# Side-chain replacements in a minibinder against a Schleiferiaceae sensory transduction regulator

The target is a sensory transduction regulator from Schleiferiaceae, or possibly one domain of it.

Target sequence: MKNLNVIVLIFWVHLSFSARLNAQDPKLESQFKQIGIDYSYDQNGNRYKFIFDVGDGRTQLVLMNANTYDVAGTKIREIYSVAANTQNRTDYSQRTLFNLLEKNFNYKIGGWQMHGGEPPYQLQFAIRIPAYVDDDYLLELLIQAAREADQIEKELTGEDEF

Starting minibinder: MRRTRTFPDMEVTIRKSPYGIAYLPIRFRNGSSGSSKDSRRSIFFKLKDPNGDYNEEELARLRETLPAAYEAALELLAEV

Predicted structure:
């Protein structure tokens, strides 16, 4: 009986914890609808996906995490778009990485990051914002992420994988 | 401010931001294009820059890509 109570408690905590981690955000979805952009929700990644037409027959995927994290009492949300990935960090040339760092100096917001403690190692353009911003600002940031990542993907690969 | 014009296979929307930039988000409607893949894409044009001048490169891209939407966009921009 005591062991059954412990198992039920552990299971209950696990279910509650999981439910709080992966949930759609109705306020964000209302913003997307008001802006007039199509989106999908990826439950496994707990993130929103946007596919933007960036010209010349090319498209770019932009991702927006549904979750937030706290910085000094402010909830922060990440927008990002992947330009490249690789199985080995050394596949990215030093010149490429230095160029991206130099570009970071000139951005007013956002910048390039390498994501991954394990393969695939991704080069991402990422923007970190307060969890909710106005519609026009959000739209501008989503477009910027799409265009920046597509430009670098095109330069590095000549393909439209992302 | 926002104005929307509806066509059989798409919606054309002009969105004027507080920064003075006009946008033209275009959404293909489900079932109107015959492709569900197209209903998941958004296309944007920045038709004015912050100083109020038309962006001729973006207007040319719009005219080449979606000529019917180009005509509607010019009408909507004149309204706002």
């Amino acid at each position: 009986m005591k062991n059954l109570n412990v198992i039920v408690l552990i299971f209950w905590v696990h279910l509650s914890f999981s439910a709080r981690l992966n949930a759609q955000d109705p306020k964000l979805e209302s913003q997307f609808k008001q802006i007039g952009i199509d989106y999908s929700y990826d439950q496994n990644g707990n993130r929103y996906k946007f596919i933007f037409d960036v010209g010349d027959g090319r498209t770019q995927l932009v991702l927006m995490n549904a979750n937030t994290y706290d910085v000094a009492g402010t909830k922060i949300r990440e927008i990002y778009s992947v330009a490249a990935n690789t199985q080995n960090r050394t596949d990215y040339s030093q010149r490429t990485l230095f160029n991206l760092l130099e570009k970071n100096f000139n951005y007013k917001i956002g910048g390039w990051q390498m994501h991954g403690g394990e393969p695939p190692y991704q080069l991402q353009f990422a923007i970190r914002i307060p969890a909710y911003v106005d519609d026009d600002y959000l739209l501008e940031l989503l477009i910027q992420a799409a265009r920046e990542a597509d430009q670098i993907e095109k330069e590095l690969t000549g393909e439209d994988e992302f | 401010m926002r104005r929307t014009r509806t066509f059989p296979d798409m919606e054309v929307t002009i969105r004027k931001s507080p920064y003075g930039i006009a946008y033209l988000p275009i959404r293909f409607r489900n079932g109107s294009s015959g492709s569900s893949k197209d209903s998941r894409r958004s296309i944007f044009f920045k038709l004015k820059d912050p100083n109020g001048d038309y962006n001729e490169e973006e207007l040319a891209r719009l005219r080449e890509t979606l000529p019917a939407a180009y005509e509607a966009a010019l009408e909507l921009l004149a309204e706002v």

All structures and binding outcomes here are computed predictions, with no experiments behind them.

## Round 1: Y23W

Replacing Y23, on the binder's third strand, with tryptophan is predicted to boost binding. The tyrosine rests against L139 and I143 on a target helix and hydrogen bonds to the target's E140. Tryptophan keeps the hydrophobic contacts, lies against E140 and forms its hydrogen bond with the target's D136 instead.

The larger ring plausibly covers this greasy patch better, while its NH suits the acidic rim. Other contacts shift too: binder R2 gains a hydrogen bond to the backbone of target K33, and binder R15 loses a salt bridge to target D135. Y23W is carried forward in the working design.

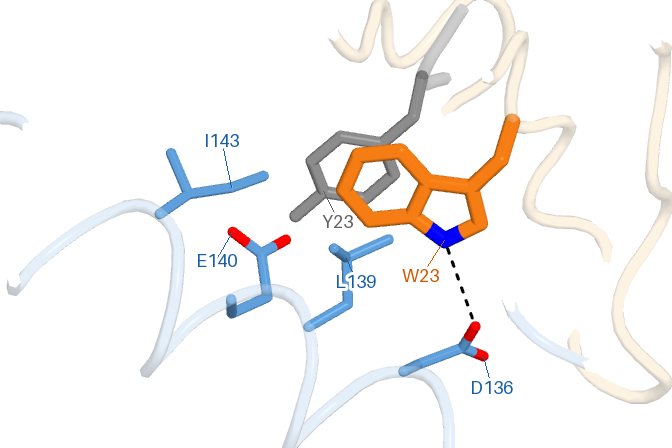
Y23W with target residues D136, L139, E140 and I143, showing the old side chain in gray, the new one in orange and the target's residues in blue. Only one of the repeated predictions is pictured each time, with dashes for its possible hydrogen bonds; the discussion ignores those that don't recur across predictions.

## Round 2: R61D

R61D, in the binder's first helix, is predicted to diminish binding sharply. R61 sits near the target's R147, so exchanging a like charge for an opposite one looks attractive on paper. Yet the variant cannot be placed on the target with any confidence, leaving no reliable contacts to explain the loss. The working design keeps R61.

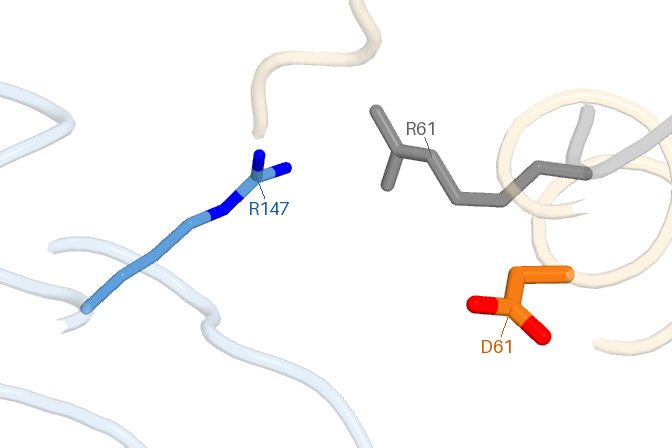
R61D with the target's R147.

## Round 3: R27K

Lysine in place of R27, on the binder's third strand, is predicted to diminish binding. The arginine lies against D38 in a target loop, and the lysine forms a salt bridge with that residue. Elsewhere, binder S42 gains a hydrogen bond to the target's D38 backbone, while binder R2 loses its bond to target K33.

A new salt bridge is evidently no guarantee of improvement. Arginine's broad, flat end may fit this loop better, though the contacts do not settle it. R27 stays.

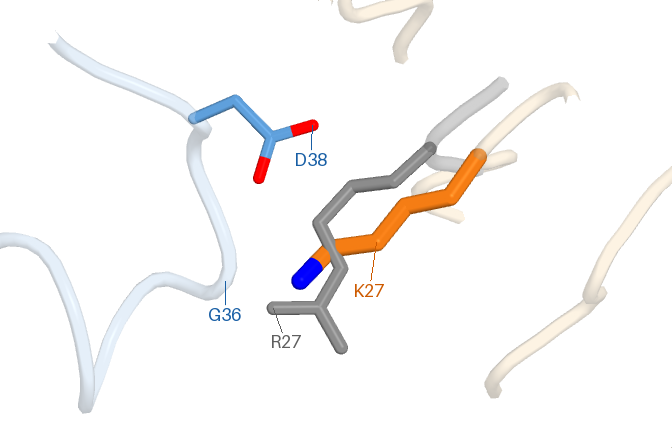
R27K with the target's G36 and D38.

## Round 4: P25R/D38N

Together, P25R and D38N are predicted to leave binding about the same. P25, on the binder's third strand, only grazes the target's I35 and G36, whereas arginine reaches the G36 backbone with a hydrogen bond. The binder's own D38, in a loop, brushes target K49 and I51, and asparagine makes no lasting contact there.

Binder E58 and F44 pick up polar contacts with target R147, but binder R2, R15 and R27 lose contacts around the target's K33 to D38. Gains and losses may cancel, and neither replacement is kept.

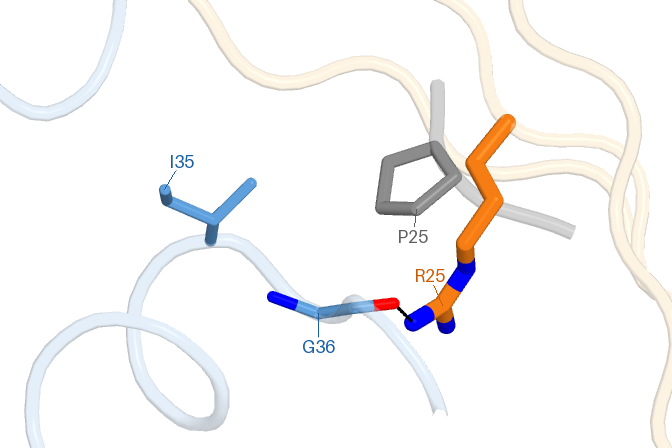
P25R with the target's I35 and G36.

## Round 5: S42Q/I43L

The pair S42Q/I43L, on the binder's fourth strand, is predicted to diminish binding. The backbone of S42 hydrogen bonds to the backbone of target I51 and D53, joining the two proteins strand to strand. Glutamine preserves this pairing, adds a hydrogen bond to the target's D38 backbone and lies against target D38 and F52. Leucine touches target D53, as isoleucine does.

The added contacts do not explain the decline, and this round alone cannot assign it to either replacement. The working design is unchanged.

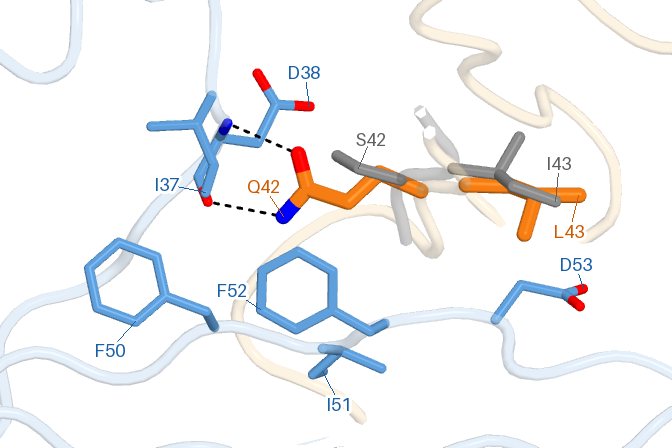
S42Q/I43L with the target's I37, D38 and F50 to D53.

## Round 6: P25K

P25K on its own has no clear effect on predicted binding. Like arginine in round 4, lysine turns the proline's glancing contact into a hydrogen bond with the target's G36 backbone. A similar trade follows, with contacts gained at target R147 and lost by binder R2, R15 and R27. Reaching G36 is not enough in this setting, so the proline stays.

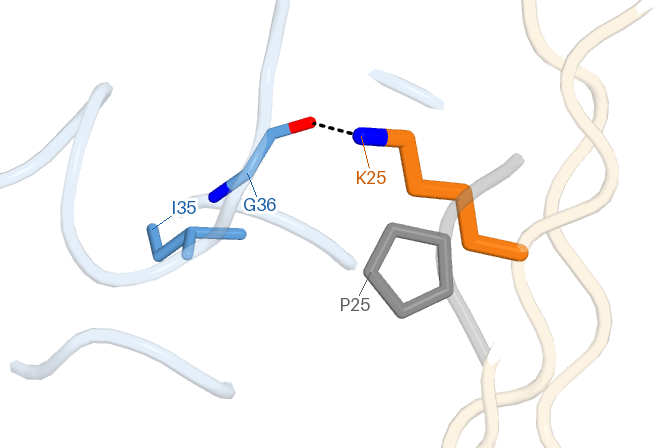
P25K with the target's I35 and G36.

## Round 7: R40F

Changing the binder loop residue R40 to phenylalanine is predicted to diminish binding. Both side chains lie against the target's D38, and binder R2 again loses its bond to target K33. A bulky hydrophobic ring may be a poor neighbor for a carboxylate, since it can shield the charge from water without offering a hydrogen bond. The replacement is dropped.

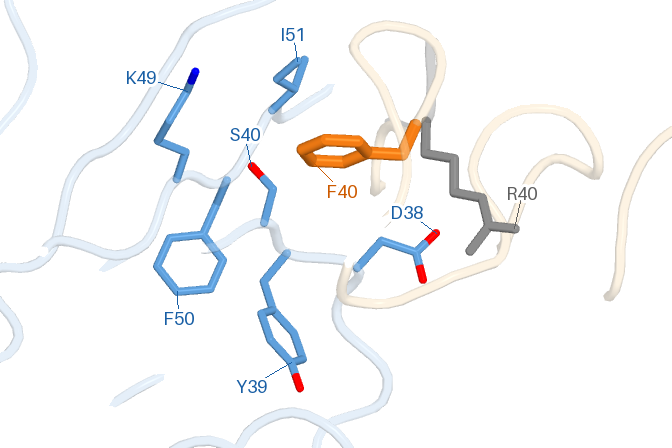
R40F with the target's D38 to S40 and K49 to I51.

## Round 8: S42Q

Made alone, S42Q is predicted to boost binding. The backbone pairing with target I51 and D53 holds, and the longer side chain settles against target D38 and hydrogen bonds to its backbone. Binder S39 also comes into contact with target Y39.

Glutamine seems to have the reach to tie the paired strand to the neighboring target loop. Since round 5 starts from the same design, the comparison points to I43L as the liability there. S42Q joins the working design.

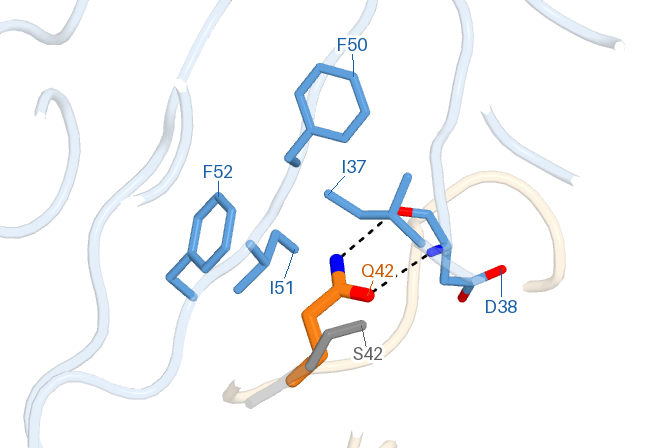
S42Q with the target's I37, D38 and F50 to F52.

## Round 9: P25K/R40D

Combining P25K with R40D is predicted to boost binding. In the working design, binder R40 now holds the target's D38 through a salt bridge and a backbone hydrogen bond. Aspartate gives these up and only skims target I51. Meanwhile K25 lies against target G36, hydrogen bonds to its backbone and takes over the salt bridge to target D38.

One reading is that removing R40 frees this acidic partner for the lysine, which forms no such bridge in round 6. However, Q42 is also new since then, and R40D is never tried alone, so the credit belongs to the pair. Both are carried forward.

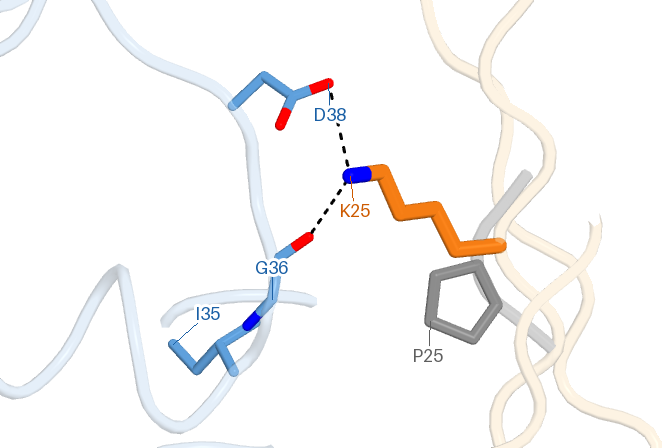
P25K with the target's I35, G36 and D38.

## Round 10: F28R/K37N

With F28R/K37N, predicted binding stays roughly level. F28, on the binder's third strand, rests against the target's D53, and arginine converts that contact into a salt bridge. In the binder's loop, K37 has a salt bridge to target D160 that asparagine does not replace. Binder Q42 also exchanges its backbone pairing with target I51 for a different hydrogen bond to that backbone.

The bridge gained may offset the bridge lost, but the separate effects are unknown. Neither replacement is kept.

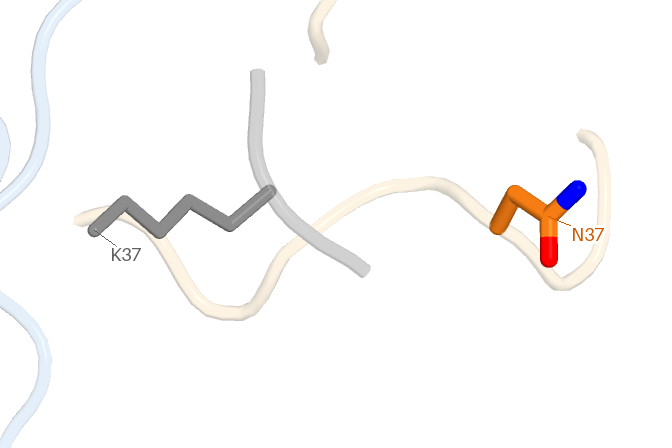
K37N, with the old binder laid onto the new pose and no target residue near enough to be drawn.

## Round 11: F44L/K46Y

A large drop in binding is predicted for F44L/K46Y, on the binder's fourth strand. F44 nestles among the target's I37, F52, L139 and I143, and K46 forms a salt bridge with target E140. The variant yields no trustworthy model of the complex.

Leucine may underfill the hydrophobic site, and tyrosine lacks the charge that complements E140. Either change, or both, could be responsible. The working design retains F44 and K46.

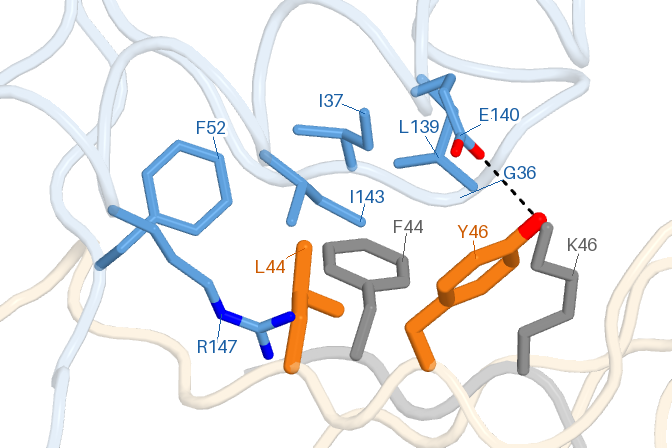
F44L/K46Y with target residues including I37, F52, L139, E140 and I143.

## Round 12: I14V/L24A

I14V/L24A, on the binder's second and third strands, is predicted to boost binding. Neither position is in sustained contact with the target before or after, so the contacts offer no explanation. Smaller side chains might let the binder's sheet settle differently, but that is conjecture. Both replacements enter the working design.

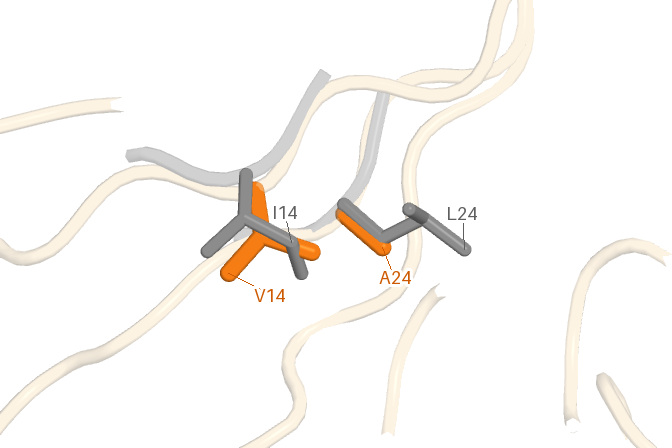
I14V/L24A, with no target residue close enough to be drawn.

## Round 13: E58D/R61L

In the binder's first helix, E58D/R61L is predicted to diminish binding greatly. E58 forms a salt bridge with the target's R147, and R61 lies near that same positive charge. Neither new residue stays in touch with the target.

Aspartate may be too short to keep the bridge. This is also another steep decline in a variant lacking R61, hinting that the arginine has a role its target contacts do not reveal. The pair is discarded.

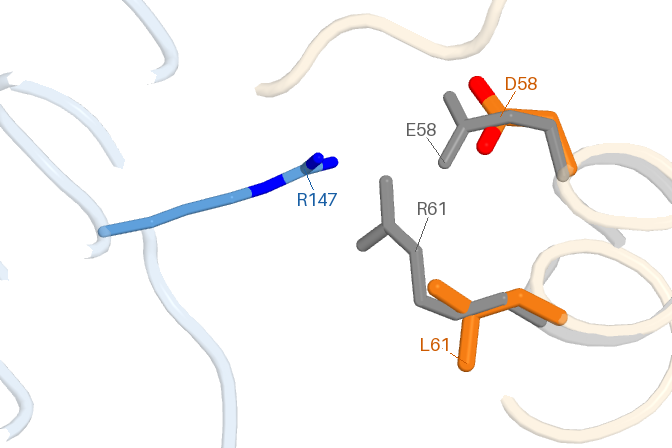
E58D/R61L with the target's R147.

## Round 14: P18K

P18K, on the binder's second strand, makes little difference to predicted binding. The proline grazes the target's D136 and the lysine grazes target D134, while binder I43 loses contact with target D53. No salt bridge forms, which suggests that simply placing a positive charge near this acidic edge achieves little. P18 stays.

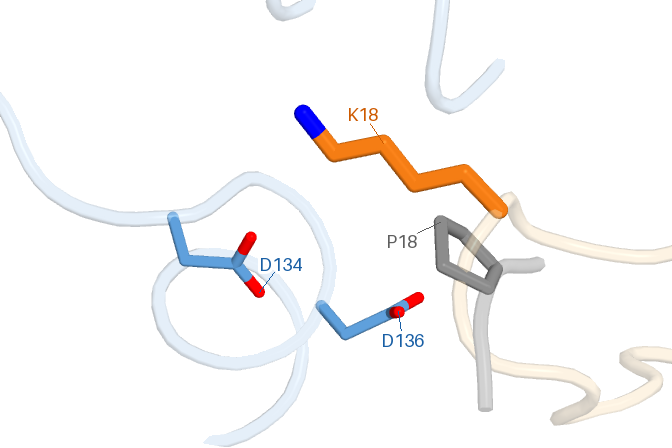
P18K with the target's D134 and D136.

## Round 15: I43L

By itself, I43L is predicted to diminish binding, in agreement with the comparison of rounds 5 and 8. Both side chains touch the target's D53, so the contacts do not distinguish them. Isoleucine branches at its beta carbon and generally favors strands more than leucine does, so it may better support the binder segment that pairs with the target. I43 is retained.

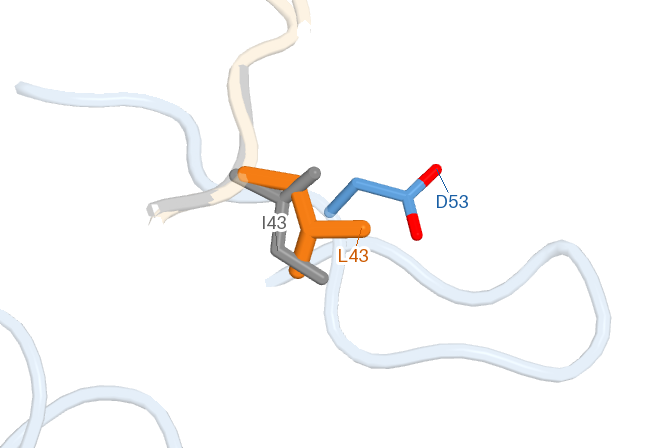
I43L with the target's D53.

## The resulting design

The best design is the one from round 12, carrying I14V/Y23W/L24A/P25K/R40D/S42Q. It is predicted to bind far better than the starting minibinder, and its interface is modelled with confidence.

Final sequence: MRRTRTFPDMEVTVRKSPYGIAWAKIRFRNGSSGSSKDSDRQIFFKLKDPNGDYNEEELARLRETLPAAYEAALELLAEV

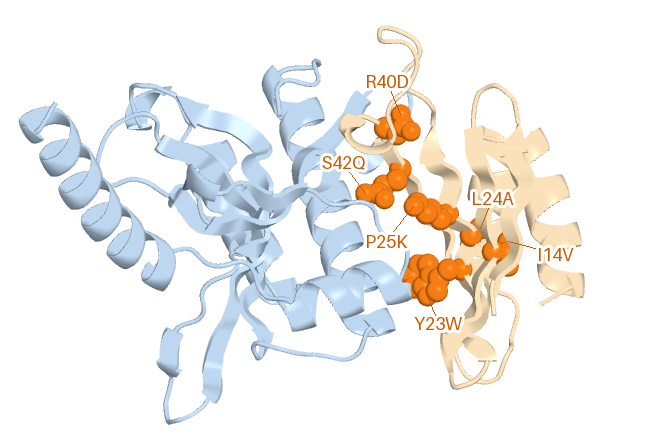
The whole final complex, with the target in pale blue, the binder in pale orange and side chains that differ from the start as orange spheres.

## What this target wants from a binder

The predictions favor large aromatic side chains over the target's hydrophobic patch. Binder W23 covers L139 and I143 while hydrogen bonding to D136, and binder F44 contacts I37, F52, L139 and I143. Alongside, they favor a binder strand paired with the backbone of target I51 and D53, with glutamine at 42 reaching the target's D38 and isoleucine at 43.

The acidic surroundings suit positive side chains that reach a partner: binder R15 to target D136, K25 and R27 to D38, R41 to D53, and K46 to E140. Binder E58 answers the target's R147. Lysine at 25 is favored in company with D40 and Q42, and the smaller V14 and A24 are favored as a pair despite lying away from the interface.

The predictions argue against lysine at binder position 27, phenylalanine at 40, leucine at 43, and the pairs F44L/K46Y and E58D/R61L. They also favor keeping R61 despite the like charge beside it, since both variants that remove it fare much worse.